The target is a TNF receptor-associated factor 4-like protein from a soft coral of the order Malacalcyonacea, and the sequence used may represent a single domain. Its binding site spans the end of a helix, several strands and the loops around them.

Target sequence: MQFPRGPLPHQEPEADYTWKIANFTRKLAQAKSNNDCGDIESEPFFSSHGYKMKLEVYLNEGPRGHSGYMGVYICLMKSDRDGALPWPFTKRYTFVLVDQQDDLSQRQNITYSDVPEGEKEFKRPRQRENVGCGENQFVKHSTLRTRQYIRDHAVYMKIIIDP

The starting binder is a 66-residue minibinder with an N-terminal loop and two helices.

Starting sequence: GRYFPTLEEIVAHYRSSLRVADEKVARAYREEGASPEELAALLRELVEPAKARFLKVLWEYEQWVA

A model of the two together, with the target as the first chain:
Amino acid sequence: MQFPRGPLPHQEPEADYTWKIANFTRKLAQAKSNNDCGDIESEPFFSSHGYKMKLEVYLNEGPRGHSGYMGVYICLMKSDRDGALPWPFTKRYTFVLVDQQDDLSQRQNITYSDVPEGEKEFKRPRQRENVGCGENQFVKHSTLRTRQYIRDHAVYMKIIIDP
Amino acid sequence: GRYFPTLEEIVAHYRSSLRVADEKVARAYREEGASPEELAALLRELVEPAKARFLKVLWEYEQWVA
């Protein structure tokens, strides 16, 4: 068996996309101060399989009945590649909130994983984007202040789509 | 899993956001002496995103119940 050129396989799967959320401390504080969900989105990206997607967070789910939580979602987006892809989207997706401490062996990332089962959010998009799907109670605000989930006012959110 | 609020909750949340915006504008005027230009900018900064988010959540709700 021959390894491909590049880094050796490691214990952690390679992310399809890594979202740096800059100015996170300010954005969260503003959402809470305004009694607002604080919806923000990543730039669009393609999964390794060719699905066009974006990430979305609701920084402050309190007004939607999930007080003290941040929610995270993926949104499938319409793409010229869609005709060559299987639909509905059924691949396992995993959100990873990175614990940014320097000692990699001590990091305790926060993750959420799910396997779509044909929900409307995972059908072939008929318009620019589908409604997002994910987890309303991904992480508590109190937990975000622990460890190094926030570092230099930024948060890193990864998405991993299974092969 | 994703929980979806009722329409009543969605509307109530929007009204709450507008009330917060109104209170901030009143404070800026009363306590900080904000100019008309500063007050208008503050309203745009608070109200426009709240309206956009309300419409987005209504669209999401519509997809959810359909």

All structures and effects on binding described here come from calculation, not experiment. Replacements are always in the binder, and target residues are identified as such.

## Candidate 1: positions 60 and 66

Glu60→Met with Ala66→Trp leaves predicted affinity essentially unchanged, so the starting design is retained. In helix 2, methionine still touches target Val131 and removes a repulsion with target Glu56, but gives up the hydrogen bond to target Tyr58. These effects may cancel. Trp66 only grazes target Lys120, where alanine made a backbone hydrogen bond.

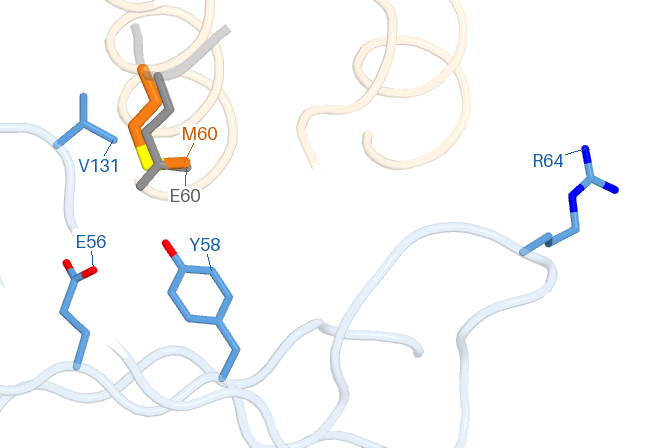
Glu60→Met near target Glu56, Tyr58 and Val131, with the old side chain gray, the new one orange and target residues blue. Here and below, any dashes link polar atoms that lie close in one sampled model; the description keeps to bonds found in a majority of the models.

## Candidate 2: positions 2, 56, 57 and 59

Arg2→Leu, Lys56→Asp, Val57→Ile and Trp59→Phe together score below the starting design, and no reliable binding pose emerges. Lys56 formed salt bridges with target Asp39, Glu41 and Glu56, so aspartate would probably be repelled there. Trp59 lay against target Val131, while the other two positions made little contact.

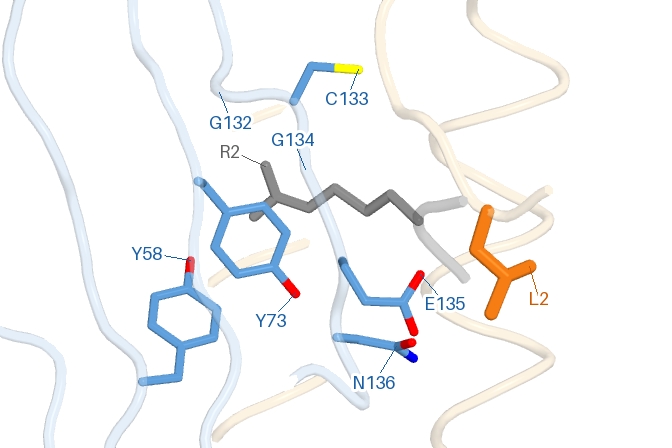
Arg2→Leu near target Gly134, Glu135 and Asn136.

## Candidate 3: positions 53, 56 and 59

The calculation disfavors Arg53→Ala, Lys56→Asp and Trp59→Phe, leaving the binder's placement uncertain. Alanine cannot reproduce the salt bridge from Arg53 to target Asp36, so helix 2 loses both positive charges facing the acidic patch. This is a plausible cause, although the smaller ring at 59 may contribute.

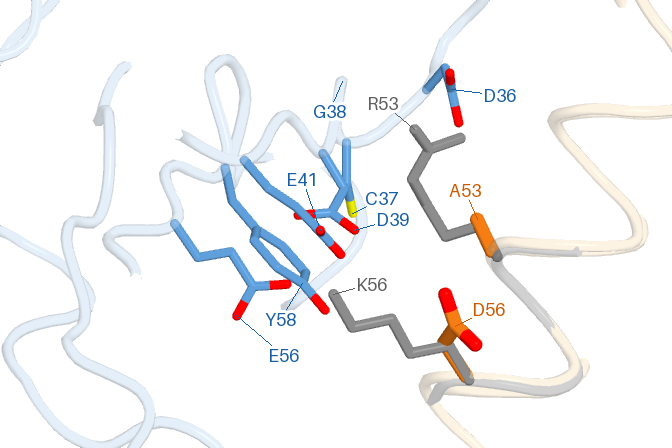
Arg53→Ala and Lys56→Asp, overlaid on the earlier pose, near target Asp36, Asp39, Glu41 and Glu56.

## Candidate 4: positions 13, 20, 53 and 60

With His13→Tyr, Val20→Ala, Arg53→Glu and Glu60→Arg, the modelled interaction gets weaker and has no dependable geometry. Glu53 would face target Asp36 with a like charge. The former contacts of His13 with target Asn35 and Pro63, Val20 with target Asn34, and Glu60 with target Tyr58 are also at stake.

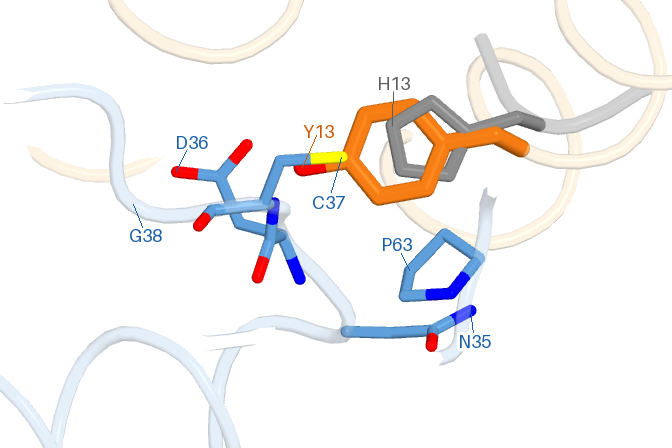
His13→Tyr, overlaid on the earlier pose, near target Asn35, Cys37 and Pro63.

## Candidate 5: positions 24 and 65

Lys24→Arg with Val65→Leu probably comes out behind in the prediction, and its pose is unresolved. Lys24, in helix 1, donated hydrogen bonds to target Ser33 and Asn34, whereas Val65 merely brushed target Lys120. Both replacements are conservative, and the contacts offer no clear explanation.

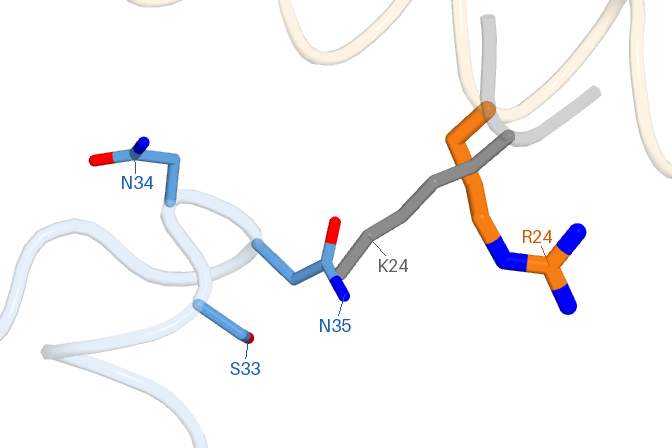
Lys24→Arg beside target Ser33, Asn34 and Asn35.

## Candidate 6: positions 4, 13 and 57

Phe4→Tyr, His13→Asp and Val57→Phe raise predicted affinity, making this the best design so far. Positions 4 and 57 previously had no stable contact. Tyr4 now rests on target Arg64, and Phe57 reaches target Tyr58, Pro63 and Arg64. This added aromatic packing may outweigh the hydrogen bond to target Asn35 lost at position 13, which still touches target Pro63.

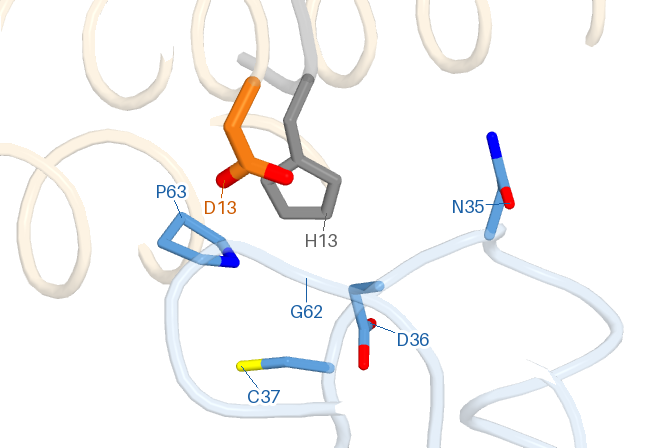
His13→Asp near target Asn35, Gly62 and Pro63.

## Candidate 7: positions 20, 56 and 57

Val20→Phe, Lys56→Arg and Phe57→Ala score far below the best design so far, without a credible pose. Alanine is too short to fill the space Phe57 occupied against target Tyr58, Pro63 and Arg64. Arg56 preserves the charge that paired with target Glu41 and Glu56, while Phe20 might crowd target Asn34.

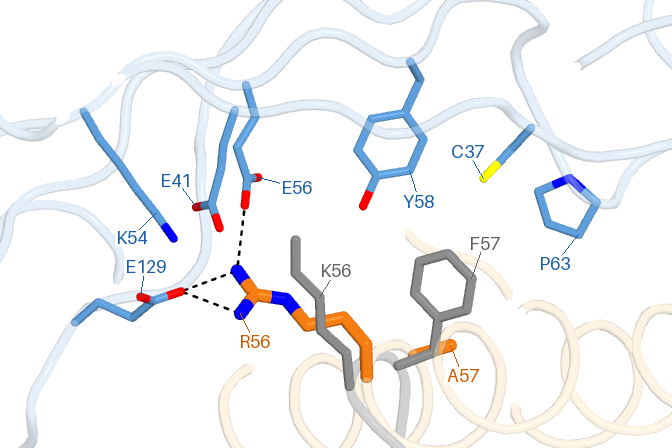
Lys56→Arg and Phe57→Ala near target Glu41, Glu56, Tyr58 and Pro63.

## Candidate 8: positions 4, 56, 57 and 63

Predicted affinity falls sharply with Tyr4→Gln, Lys56→Asn, Phe57→Leu and Gln63→Tyr, and the binder cannot be placed reliably. Both rings that met target Arg64 are gone, and neutral asparagine cannot form the salt bridges of Lys56. Gln63 had hydrogen-bonded to target Gln127. Any of these changes could matter.

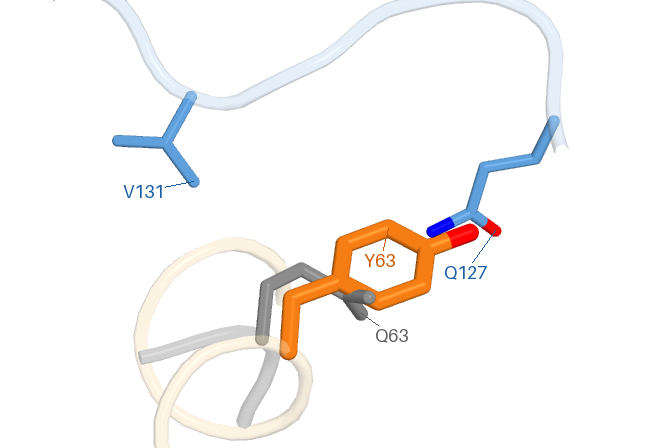
Gln63→Tyr, overlaid on the earlier pose, near target Gln127 and Val131.

## Candidate 9: positions 13 and 16

Asp13→Phe with Ser16→Arg makes the modelled interaction much stronger, and both are carried forward. Aspartate touched only target Pro63, but phenylalanine also covers target Asp36, Cys37 and Gly62. Serine scarcely reached target Asn35, whereas the longer arginine hydrogen-bonds to its side chain and backbone and forms a salt bridge with target Glu61. Helix 1 thus gains both packing and charge complementarity, though their shares cannot be separated.

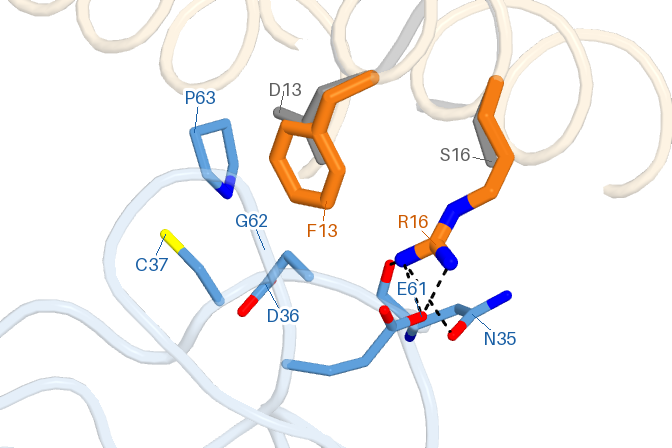
Asp13→Phe and Ser16→Arg against target Asn35, Cys37, Glu61 and Pro63.

## Candidate 10: positions 2, 3, 51 and 53

Arg2→His, Tyr3→Trp, Lys51→Phe and Arg53→Lys come out ahead in the prediction, and this becomes the best design so far. His2 trades salt bridges with target Asp114 and Glu119 for packing on target Glu119 and Glu121 and a hydrogen bond to the latter. Tyr3 only skimmed target Arg64, but Trp3 makes a backbone hydrogen bond to it and lies against both it and target Asn136, perhaps anchoring the N-terminal loop. Lys53 keeps the salt bridges to target Asp36 and Asp39. Position 51 has no lasting contact before or after.

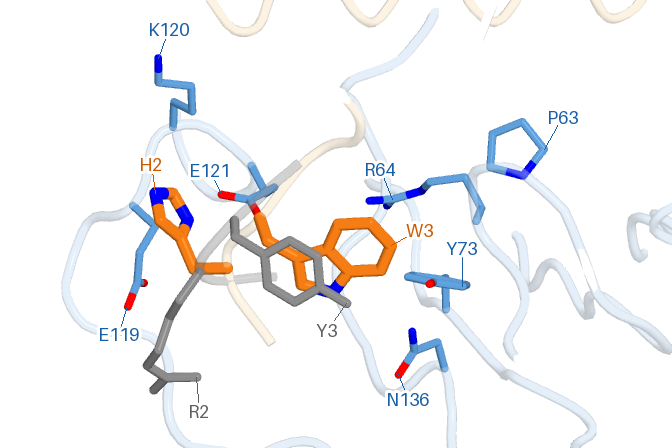
Arg2→His and Tyr3→Trp near target Arg64, Glu119, Glu121 and Asn136.

## Candidate 11: positions 3 and 13

Trp3→Leu with Phe13→Leu is strongly disfavored by the calculation. Leu3 loses steady contact altogether, and neighboring His2 loses its hydrogen bond to target Glu121. Leu13 retains target Cys37 and Pro63 but no longer covers target Asp36 or Gly62. Hydrophobic character alone seems unable to replace these broad rings.

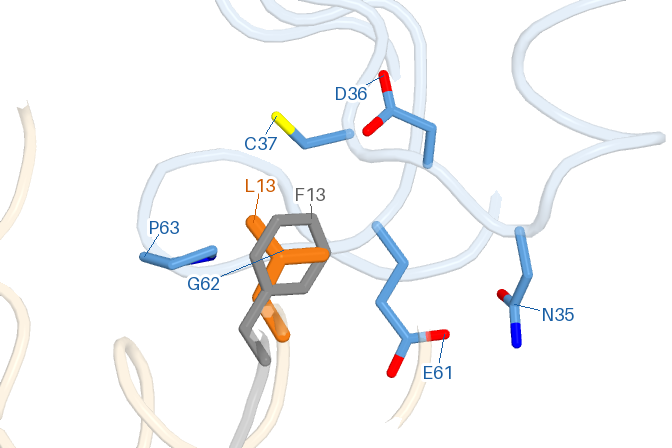
Phe13→Leu near target Asp36, Cys37, Gly62 and Pro63.

## Candidate 12: positions 3, 53 and 59

Trp3→Gln, Lys53→Glu and Trp59→Tyr greatly weaken the modelled interaction, leaving no trustworthy pose. Glu53 is likely repelled by target Asp36 and Asp39, the former partners of lysine. The candidate also removes the indole rings that lay on target Arg64 (from position 3) and on target Gln127 and Glu129 (from position 59).

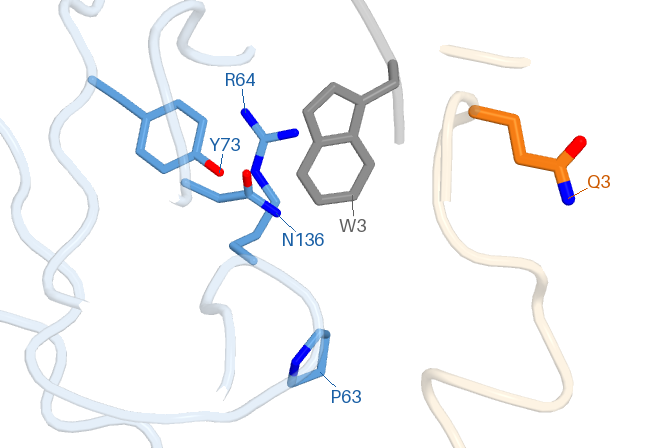
Trp3→Gln, overlaid on the earlier pose, near target Arg64 and Asn136.

## Candidate 13: positions 3 and 24

Trp3→Phe with Lys24→Phe falls far behind in the prediction. Phe3 sits against target Glu61 and Tyr73 instead, and binder residues 3 to 5 all lose their packing on target Arg64. Phe24 cannot donate lysine's hydrogen bonds to target Ser33 and Asn34. Losses in such separate regions suggest that the binder has shifted.

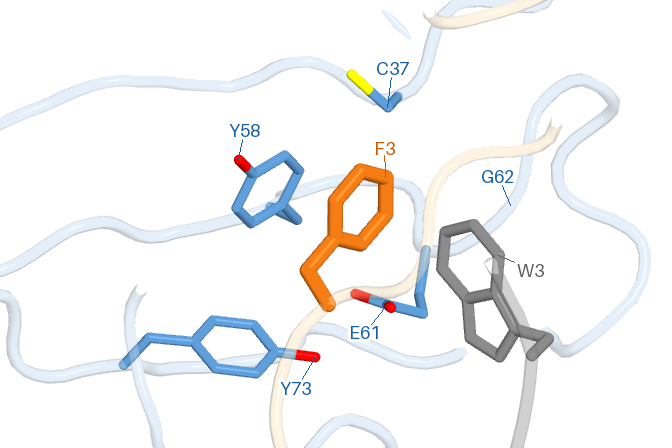
Trp3→Phe near target Glu61 and Tyr73, with the old binder overlaid on the new pose.

## Candidate 14: positions 2 and 20

His2→Phe and Val20→Lys lower predicted affinity steeply. Phe2 still touches target Glu119 but cannot hydrogen-bond to target Glu121. Nearby, binder Trp3 disengages from target Arg64 and binder Gly1 loses its backbone bond to target Gly134. Lys20 keeps contact with target Asn34 and adds target Asn35, so the loosened loop is the likelier cause.

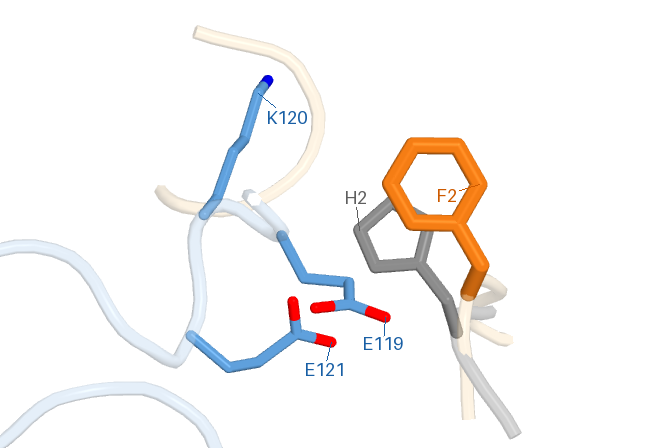
His2→Phe beside target Glu119, Lys120 and Glu121.

## Candidate 15: positions 13, 16, 24 and 57

Phe13→Met, Arg16→Thr, Lys24→Thr and Phe57→Trp score far below the best design so far, with the docking unresolved. Short, neutral threonines probably cannot reach target Glu61 as Arg16 did, or target Ser33 and Asn34 as Lys24 did. Both phenylalanines flanking target Pro63 also change shape.

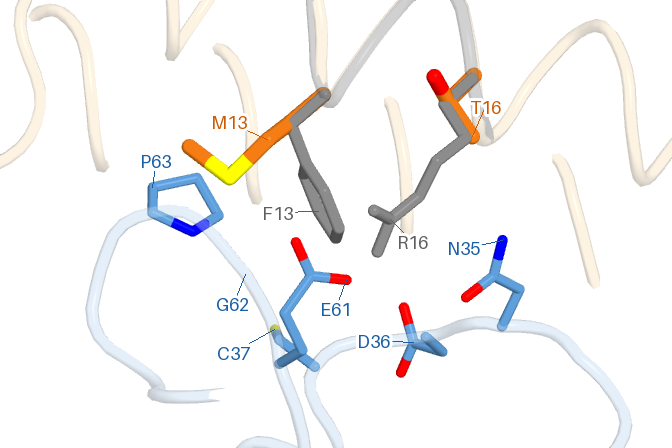
Phe13→Met and Arg16→Thr, overlaid on the earlier pose, near target Asn35, Glu61 and Pro63.

## Candidate 16: positions 9 and 57

The calculation heavily disfavors Glu9→Tyr with Phe57→Ile and finds no convincing pose. Glu9 was only marginally in contact with target Pro63. Branched isoleucine probably cannot span target Tyr58, Pro63 and Arg64 as Phe57 did, although crowding by Tyr9 remains possible.

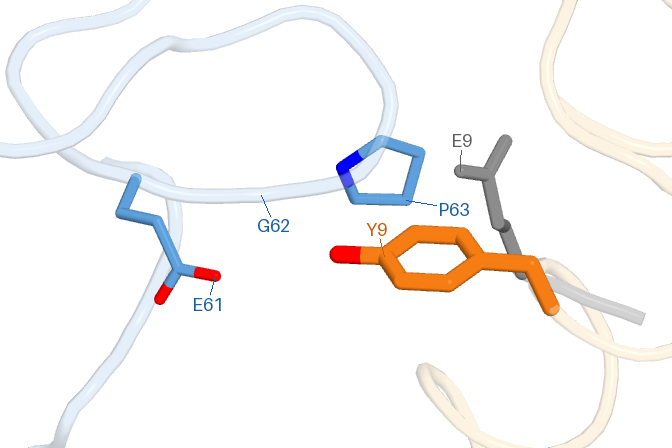
Glu9→Tyr, overlaid on the earlier pose, near target Glu61, Gly62 and Pro63.

## What the target wants from a binder

The best design overall is candidate 10, which also carries the replacements of candidates 6 and 9. Its interface is confidently modelled, and its predicted affinity is far above that of the starting design.

Final sequence: GHWYPTLEEIVAFYRRSLRVADEKVARAYREEGASPEELAALLRELVEPAFAKFLKFLWEYEQWVA

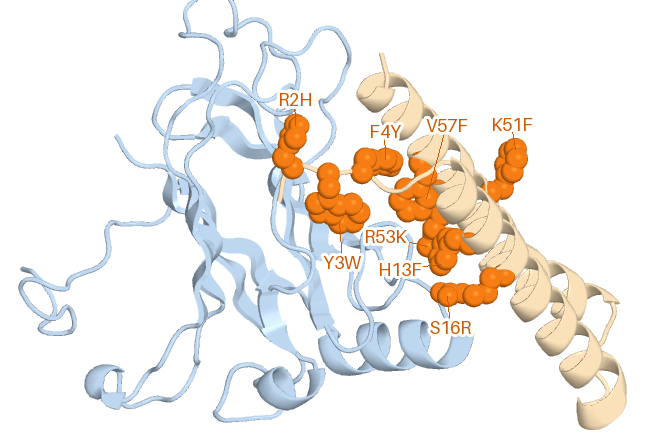
The final complex, with the target pale blue, the binder pale orange and side chains differing from the start as orange spheres.

The predictions favor aromatic residues around the target's Pro63–Arg64 loop: binder Trp3, Tyr4, Phe13 and Phe57. They also favor positive charges facing its acidic residues, with binder Arg16 at target Glu61, Lys53 at target Asp36 and Asp39, and Lys56 at target Glu41 and Glu56. At the edges, the preferred design has hydrogen-bond donors, with binder His2 at target Glu121, Lys24 at target Ser33 and Asn34, and Trp59 at target Gln127.

The calculations argue against acidic residues at binder positions 53 and 56, smaller side chains in place of Trp3, Phe13 or Phe57, and phenylalanine at 2 or 24. Because every candidate combines replacements, these preferences are inferred from recurring patterns and contacts rather than from isolated changes.